The starting design was a 93-residue helical minibinder against a response regulator receiver domain-containing protein from Alphaproteobacteria. All structures and outcomes here came from computer prediction, and none was measured in an experiment.

Target: MSQRVLIVEDEALIALDLSFCLEALGHEVVATAADSAEALSAAREGIDLAFVDLNLRDGPTGPALGEALARDWDATVIYLTANPRQVGSGVRGPVGILPKPYTEEVLAQAVRFAVSLRQGRSALPPPELRLLTGAATTLERAGRESRF

Starting binder: SEINIRIIDLLKELYDAVRRLFRREDGSRRSRSDARNLLRQNQTIIEEEDDIDEDFREQALRILRKFERYLDFYGRFGEFASVVPKMDFFRAA

Here is the predicted structure of the unmutated complex.
């Protein structure tokens, strides 16, 4: 099922490459954003998935942004970063961290995992994806999603 | 830099043309030919620019090669491209 995707990445060629990969997988990239303000503005149009780098044009704001996207916009959030330890142990909401560099096959597996979580299903994440506590909580609540 | 911004804008124009093929909004022979013409124009500019940082050039060319592979796949298989799993495209990478 096609998902509405937000990419948060301040390096334009990286954002473009990721956009191409996600569109080739059959998803709709609705926006790319280089900082928190652009990301939150884009989220107002409705998003399903967000891929968030930790260091953005407005600083190391990715961790808090990922939490806000998950909490306030009901997005399934994966961090994409060269520095996964910068996420912090207290981050709630986002489902995983995919360290850079990653192959297109690993990205595809991570995307399938994120989609399965939204559908209340279990799929195997790639081993490269570091699961956050939100992934386990999301799986436990599978099938109880908004019902109304 | 100004040249980087120009190259990013050119790549975005090409991406939009290729994206319309992904979404099957327009898969006509003319639309595919226009995308391939944009690809050639992008490639020439990126390869011949003297003021471009070499790491940036390599990254831009890598993106162009992905677009080219997709256009070649689409052209070679025609209507069958819509039934071939998109995952096979990525396995070639």
């Amino acid at each position: 099922m096609s998902q509405r995707v937000l990419i948060v990445e301040d390096e334009a060629l990286i954002a473009l490459d990721l956009s191409f990969c996600l569109e080739a997988l059959g998803h709709e990239v609705v926006a790319t954003a280089a900082d928190s303000a652009e990301a939150l503005s884009a989220a107002r149009e409705g998003i399903d998935l967000a891929f968030v780098d930790l260091n953005l044009r407005d600083g190391p704001t990715g961790p808090a942004l990922g939490e806000a996207l998950a909490r306030d916009w009901d997005a399934t959030v994966i961090y994409l970063t060269a520095n996964p330890r910068q996420v912090g142990s207290g981050v709630r909401g986002p489902v995983g961290i995919l360290p850079k560099p990653y192959t297109e096959e690993v990205l595809a597996q991570a995307v399938r995992f994120a989609v399965s979580l939204r559908q209340g299903r279990s799929a195997l994440p790639p081993p490269e994806l570091r699961l956050l506590t939100g992934a386990a909580t999301t799986l436990e609540r599978a099938g109880r999603e908004s019902r109304f | 830099s100004e040249i980087n911004i120009r190259i990013i804008d050119l790549l975005k124009e090409l991406y939009d043309a290729v994206r319309r093929l992904f979404r099957r909004e327009d898969g006509s022979r003319r639309s595919r030919s226009d995308a391939r013409n944009l690809l050639r124009q992008n490639q020439t500019i990126i390869e011949e620019e003297d003021d471009i940082d070499e790491d940036f050039r390599e990254q831009a060319l890598r993106i162009l090669r992905k677009f080219e592979r997709y256009l070649d796949f689409y052209g070679r298989f025609g209507e069958f491209a819509s039934v071939v799993p998109k995952m096979d495209f990525f396995r070639a990478a």

Helices 1, 3 and 4 of the binder lay against a largely helical, hydrophobic strip of the target. On helix 1, I8, L11, Y15 and F22 followed the strip from target A12 to A24, while R23 formed salt bridges with target E23 and E28. On helix 3, F56, Q59 and I63 gathered around target L13, F67 and Y70 met target F20, and K66 paired with target D17 and E104. Helix 4 added M87, F89 and F90 around target F20, C21, A24 and L25.

Each mutant was built on, and compared with, the best design up to that point, called the template. Mutations always refer to the binder.

With R23K and K66R, binding would probably be severely compromised. Binder R23 had bridged to target E23 and E28, whereas K23 held no steady contact. R66 kept the salt bridges to target D17 and E104 and also touched C21. The loss at position 23 seemed the likelier cause, since lysine has less reach and fewer hydrogen-bond donors than arginine, but neither mutation was tested alone. The starting design remained the template.

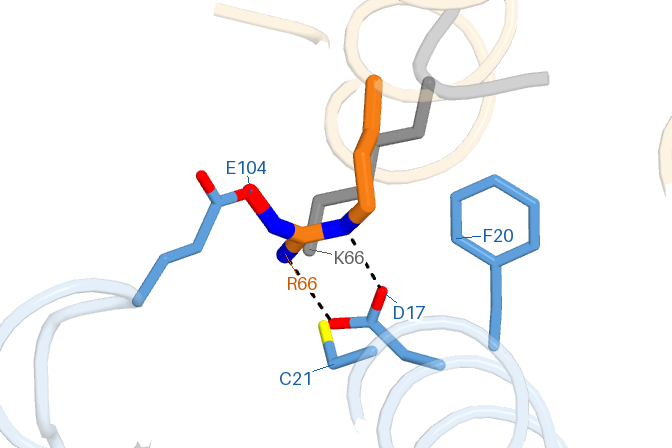
K66R beside target D17, F20, C21 and E104, with the old side chain in gray, the new one in orange and the target's residues in blue. Only one of the repeated predictions is pictured each time, with dashes for its possible hydrogen bonds; the text counts only contacts that most of the models share.

R23Y, I63D and K66N greatly weakened predicted binding. The mutant could not be placed reliably on the target, so only the old contacts offered clues. Tyrosine and asparagine removed positive charges that had paired with the target's acidic residues. Aspartate put a negative charge where I63 had rested against target L13 and D17, plausibly a poor match for both. All three mutations were dropped.

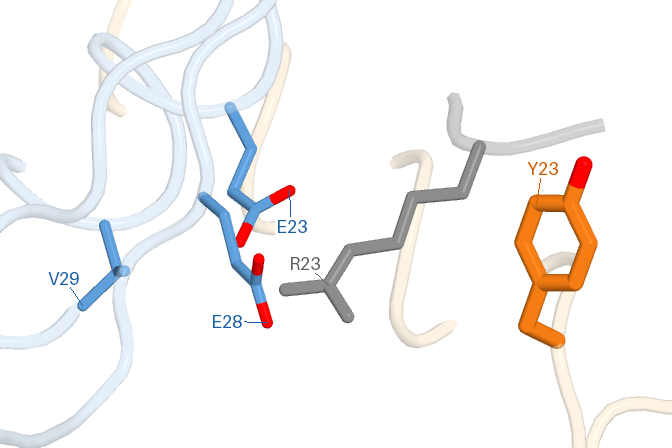
R23Y with target E23, E28 and V29, the mutant laid onto the template's pose.

K12T with F90I was flagged as making little difference to predicted affinity. Binder position 12 only grazed target L16 as either lysine or threonine. F90 had lain against target C21, A24, L25 and E104, while the smaller I90 met target F20, which binder F89 let go. This end of the interface apparently could repack around a different hydrophobic side chain. The template was unchanged.

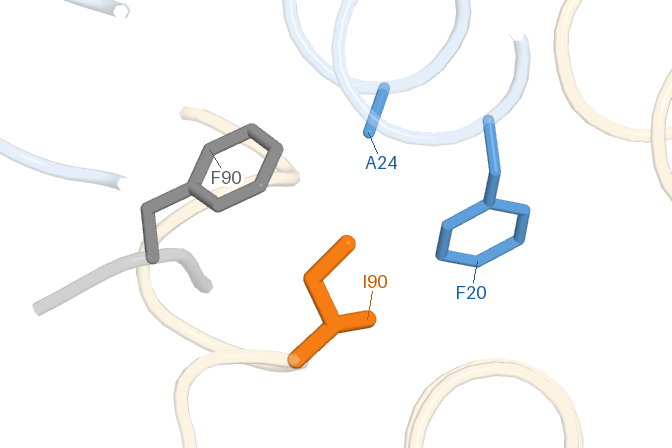
F90I with target F20 and A24, the old binder laid onto the new pose.

Predicted binding after K12R, F56H and A93G was weaker. R12 only brushed target A12 and L16, and position 93 stayed clear of the target. H56 still touched target L13, as F56 had. Histidine's smaller, more polar ring may be a poorer cover for a leucine, although the contacts did not single out a cause. The mutant was set aside.

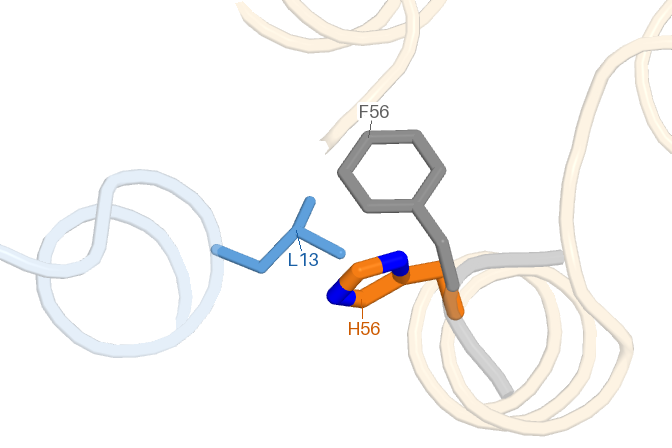
F56H next to target L13.

Modeled together, Y15F, K66Y and F67R appeared to impair binding badly, and no dependable pose emerged. Binder Y15 had spanned target L16, S19, F20 and E23, and phenylalanine removed only its hydroxyl. The other mutations were chemically harsher: K66Y took away the charge facing target D17 and E104, and F67R put a charge where a ring had packed against target F20. They seemed the likelier causes, and the template stayed as it was.

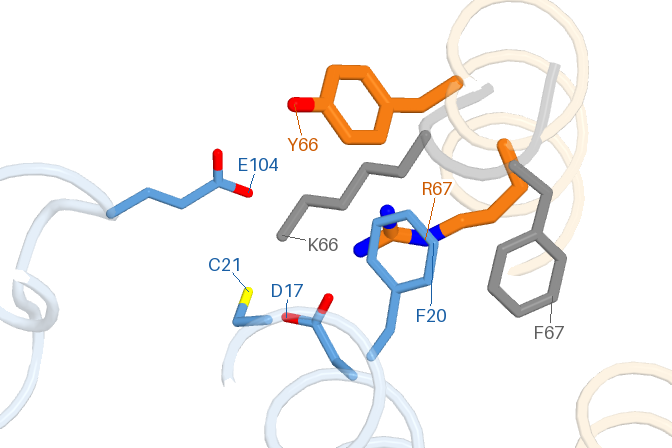
K66Y and F67R with target D17, F20, C21 and E104, the mutant laid onto the template's pose.

With R19F, N42I and F56W, binding would probably be improved. Binder R19 had touched target E23, and F19 reached F20 as well. W56 stayed on target L13, where its broader ring may bury more of the leucine, while position 42 on helix 2 made no steady contact before or after. Nearby, binder Y15 gained a hydrogen bond to target E23, and binder F22 slipped off the target. Binder D88 also formed a salt bridge with target R112. No one mutation could be credited, and all three were carried forward in the new template.

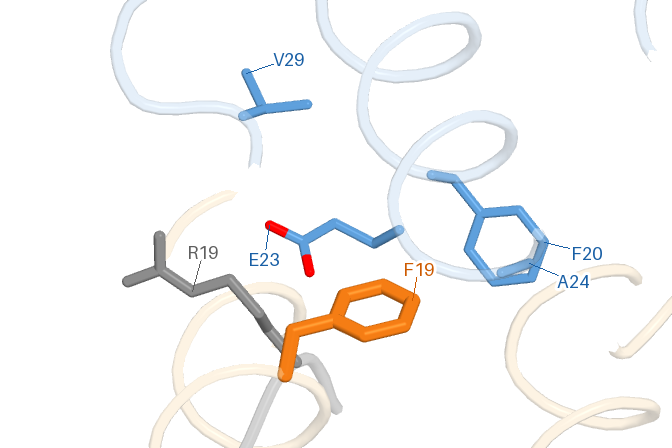
R19F among target F20, E23, A24 and V29.

R20N and I63Y sharply weakened predicted binding. Binder position 20 had no lasting contact in either form. Y63 kept isoleucine's contacts with target L13 and D17 and extended to L16, but binder L11 lost its hold on that same L16, and the bridge from binder D88 to target R112 disappeared. The bulky ring may have crowded a space that isoleucine already filled well. Neither mutation was kept.

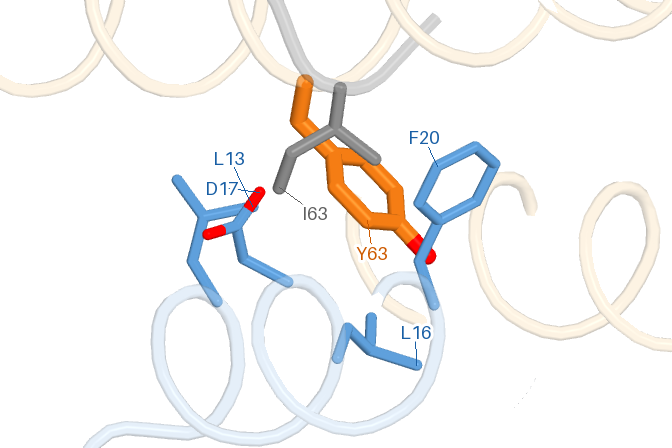
I63Y with target L13, L16, D17 and F20.

I8V, R20K and F67I were flagged for a large predicted loss of affinity. V8 still touched target A12 and L13, I67 still touched target F20, and K20 stayed away from the target. Binder Y15 shifted from target L16 to F20, and the contacts of binder D88 and F89 with target R112 and A24 were lost. Smaller side chains at 8 and 67 may have loosened the packing, but the contacts did not clearly explain so large a drop. The template was retained.

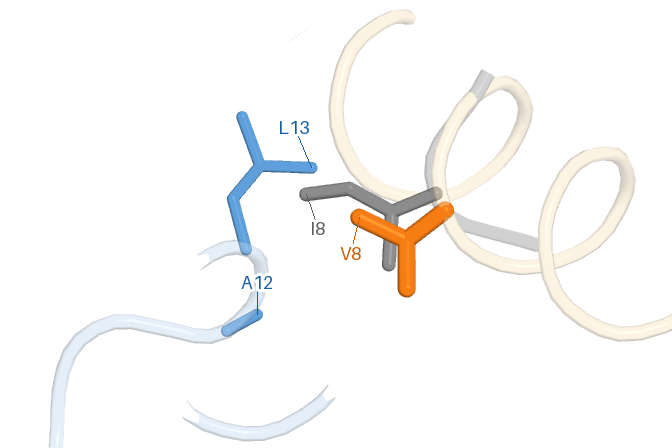
I8V beside target A12 and L13.

Predicted binding after V83P and R91K was about the same. Position 83 made no steady contact as valine or proline. Binder R91 had sat close to the like charge of target R112, whereas K91 lightly touched target E105. Any relief from repulsion may have been offset by losing the bridge from binder D88 to target R112, or this edge may simply have mattered little. The mutations were not adopted.

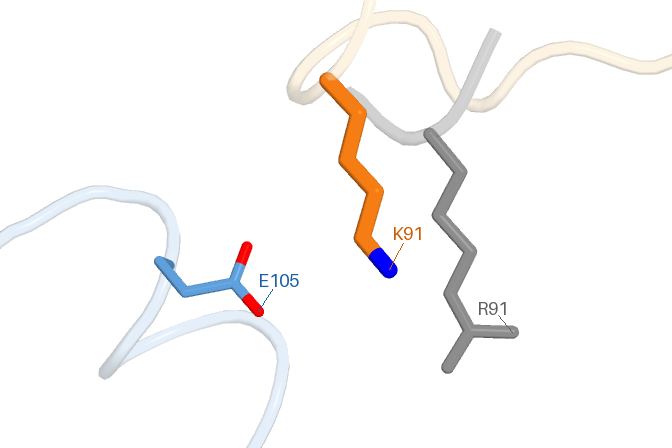
R91K near target E105, the old binder laid onto the new pose.

The combination of Y15N, K66F and R91E appeared in the model to impair binding severely, leaving no trustworthy pose. Asparagine was much smaller than the tyrosine that had covered target L16, S19 and E23, and phenylalanine could not replace the salt bridges from K66 to target D17 and E104. Glutamate at 91 might in principle have suited target R112, but any benefit was hidden. The template stood.

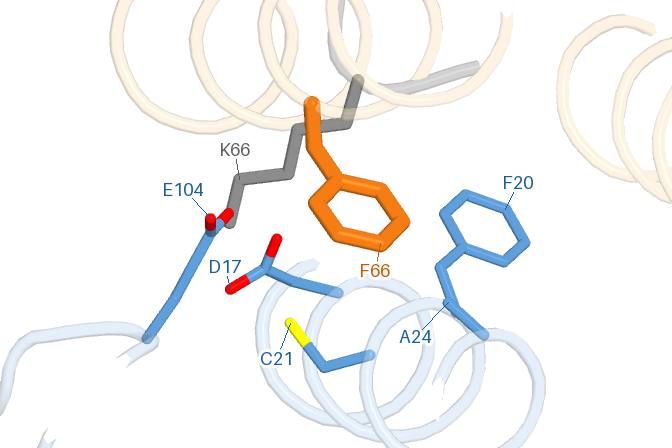
K66F with target D17, F20, C21, A24 and E104.

With F19N, F89L and R91K, binding would probably be compromised. Binder F19 had packed against target F20 and E23, while N19 scarcely reached E23. F89 had rested on target A24 and made a backbone hydrogen bond to it, but L89 held no steady contact. K91 formed a salt bridge with target E105, which apparently did not make up for the lost packing. This mutant was also discarded.

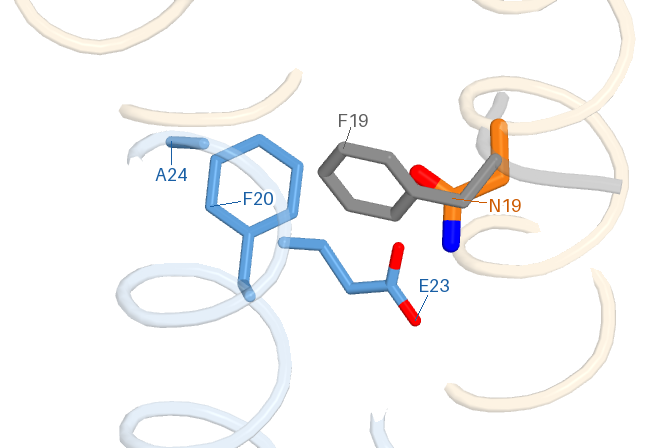
F19N with target F20, E23 and A24.

I63P, F89Y and F90I greatly weakened predicted binding, and the binder's position became uncertain. Proline lacks a backbone NH and may have distorted helix 3 just where I63 met target L13 and D17. It was a stronger suspect than F90I, which had been tolerated earlier, though the new hydroxyl at 89, near target A24, could not be ruled out. None was carried forward.

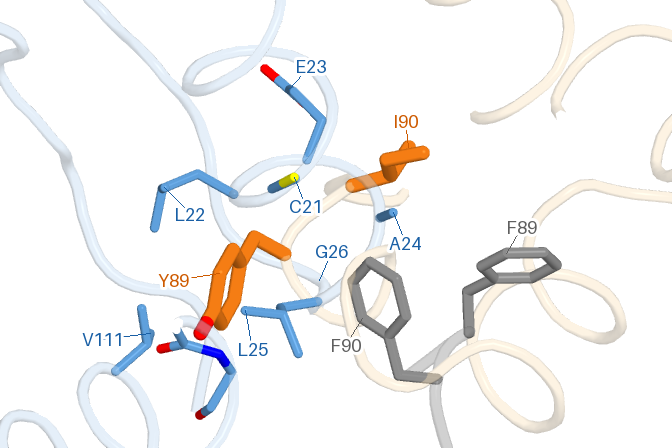
F90I and F89Y with target residues including C21, A24, L25, L107 and V111, the mutant laid onto the template's pose.

F19Y with K86I was flagged for a large predicted loss of affinity, with no reliable pose to inspect. Tyrosine added only a hydroxyl to the ring lying on target F20 and E23, and binder K86 had merely skimmed target S2 and G26. Those contacts did not explain the size of the effect. The template was left alone.

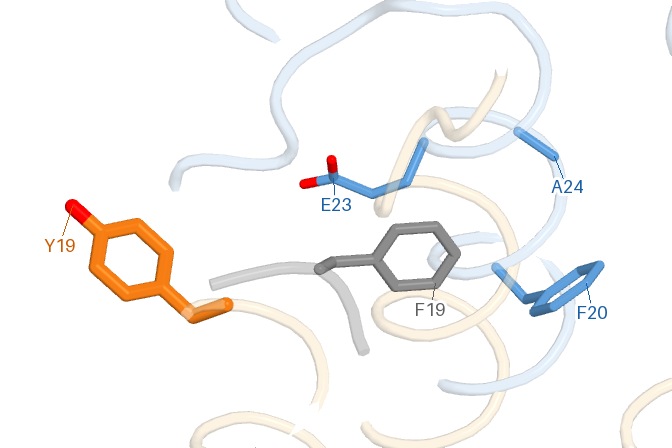
F19Y with target F20, E23 and A24, the mutant laid onto the template's pose.

Predicted binding after F19R and F22I was stronger. Position 19 returned to its original arginine and touched only target E23. Binder F22 had no steady contact in the template, but I22 packed against target F20, E23 and A24, and binder Y15 and V18 also closed onto F20. The compact isoleucine may have let helix 1 settle more snugly, although it was not tested alone. The gain came despite losing the hydrogen bond from binder Y15 to target E23 and the bridge from binder D88 to target R112, suggesting that neither was essential. This mutant became the template.

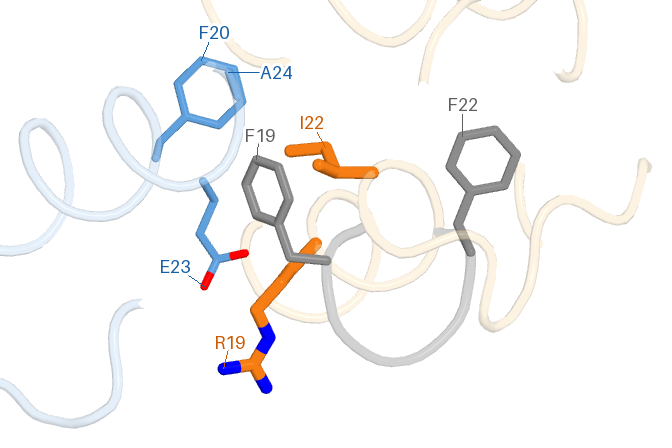
F19R and F22I with target F20, E23 and A24.

When R29A, F90I and R91K were modeled, binding appeared essentially unaffected. Binder positions 29 and 91 had no steady contact before or after. I90 kept phenylalanine's contacts with target A24 and L25 but gave up C21 and E104, again suggesting that a smaller hydrophobic residue could serve here. The template did not change.

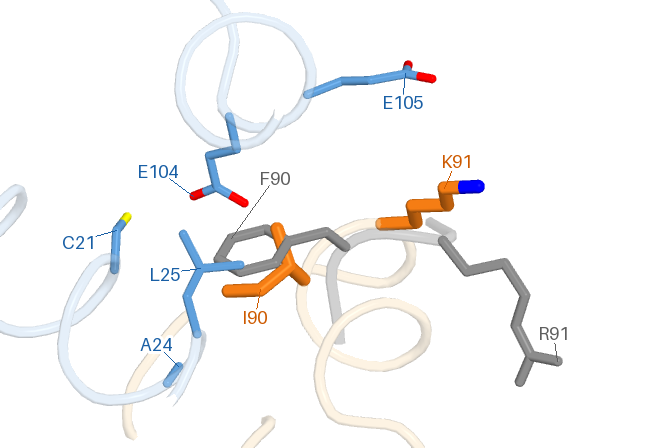
F90I and R91K with target C21, A24, L25, E104 and E105.

The best design overall carried F22I, N42I and F56W relative to the start. It had a confidently modeled interface and was predicted to bind better than the starting design.

Final binder: SEINIRIIDLLKELYDAVRRLIRREDGSRRSRSDARNLLRQIQTIIEEEDDIDEDWREQALRILRKFERYLDFYGRFGEFASVVPKMDFFRAA

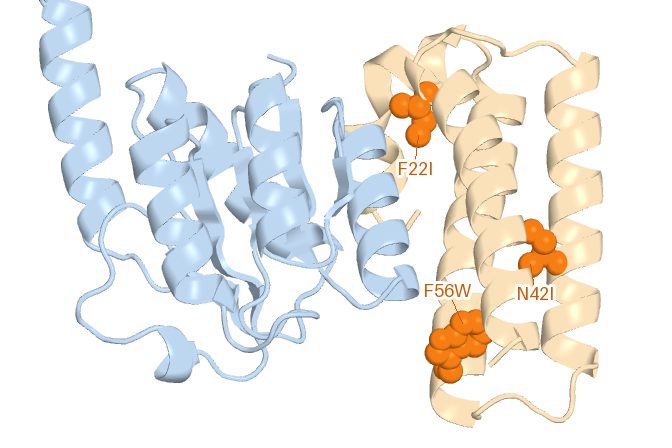
The whole final complex, with the target in pale blue, the binder in pale orange and the side chains that differ from the start as orange spheres.

Overall, the predictions favored close hydrophobic cover of target L13, L16, F20 and A24, with positive charges facing the acidic residues alongside. Around target L13, that meant a large aromatic at binder position 56 and isoleucine at 63, with I8 nearby on target A12. Around target L16 and F20, it meant binder Y15 and F67, supported by L11, I22, Y70 and F89. Binder K66 served target D17 and E104, and binder R23 served target E23. Every mutant that altered either was predicted to be far worse, though always with other mutations present. Position 90 accepted phenylalanine or isoleucine, and the mutations tried at 29, 83 and 91 could be made with little predicted effect when the core was intact. The predictions argued against removing the charges at 23 and 66, placing a charge, proline or bulky ring at 63, and putting smaller or more polar side chains at 15, 56 and 67.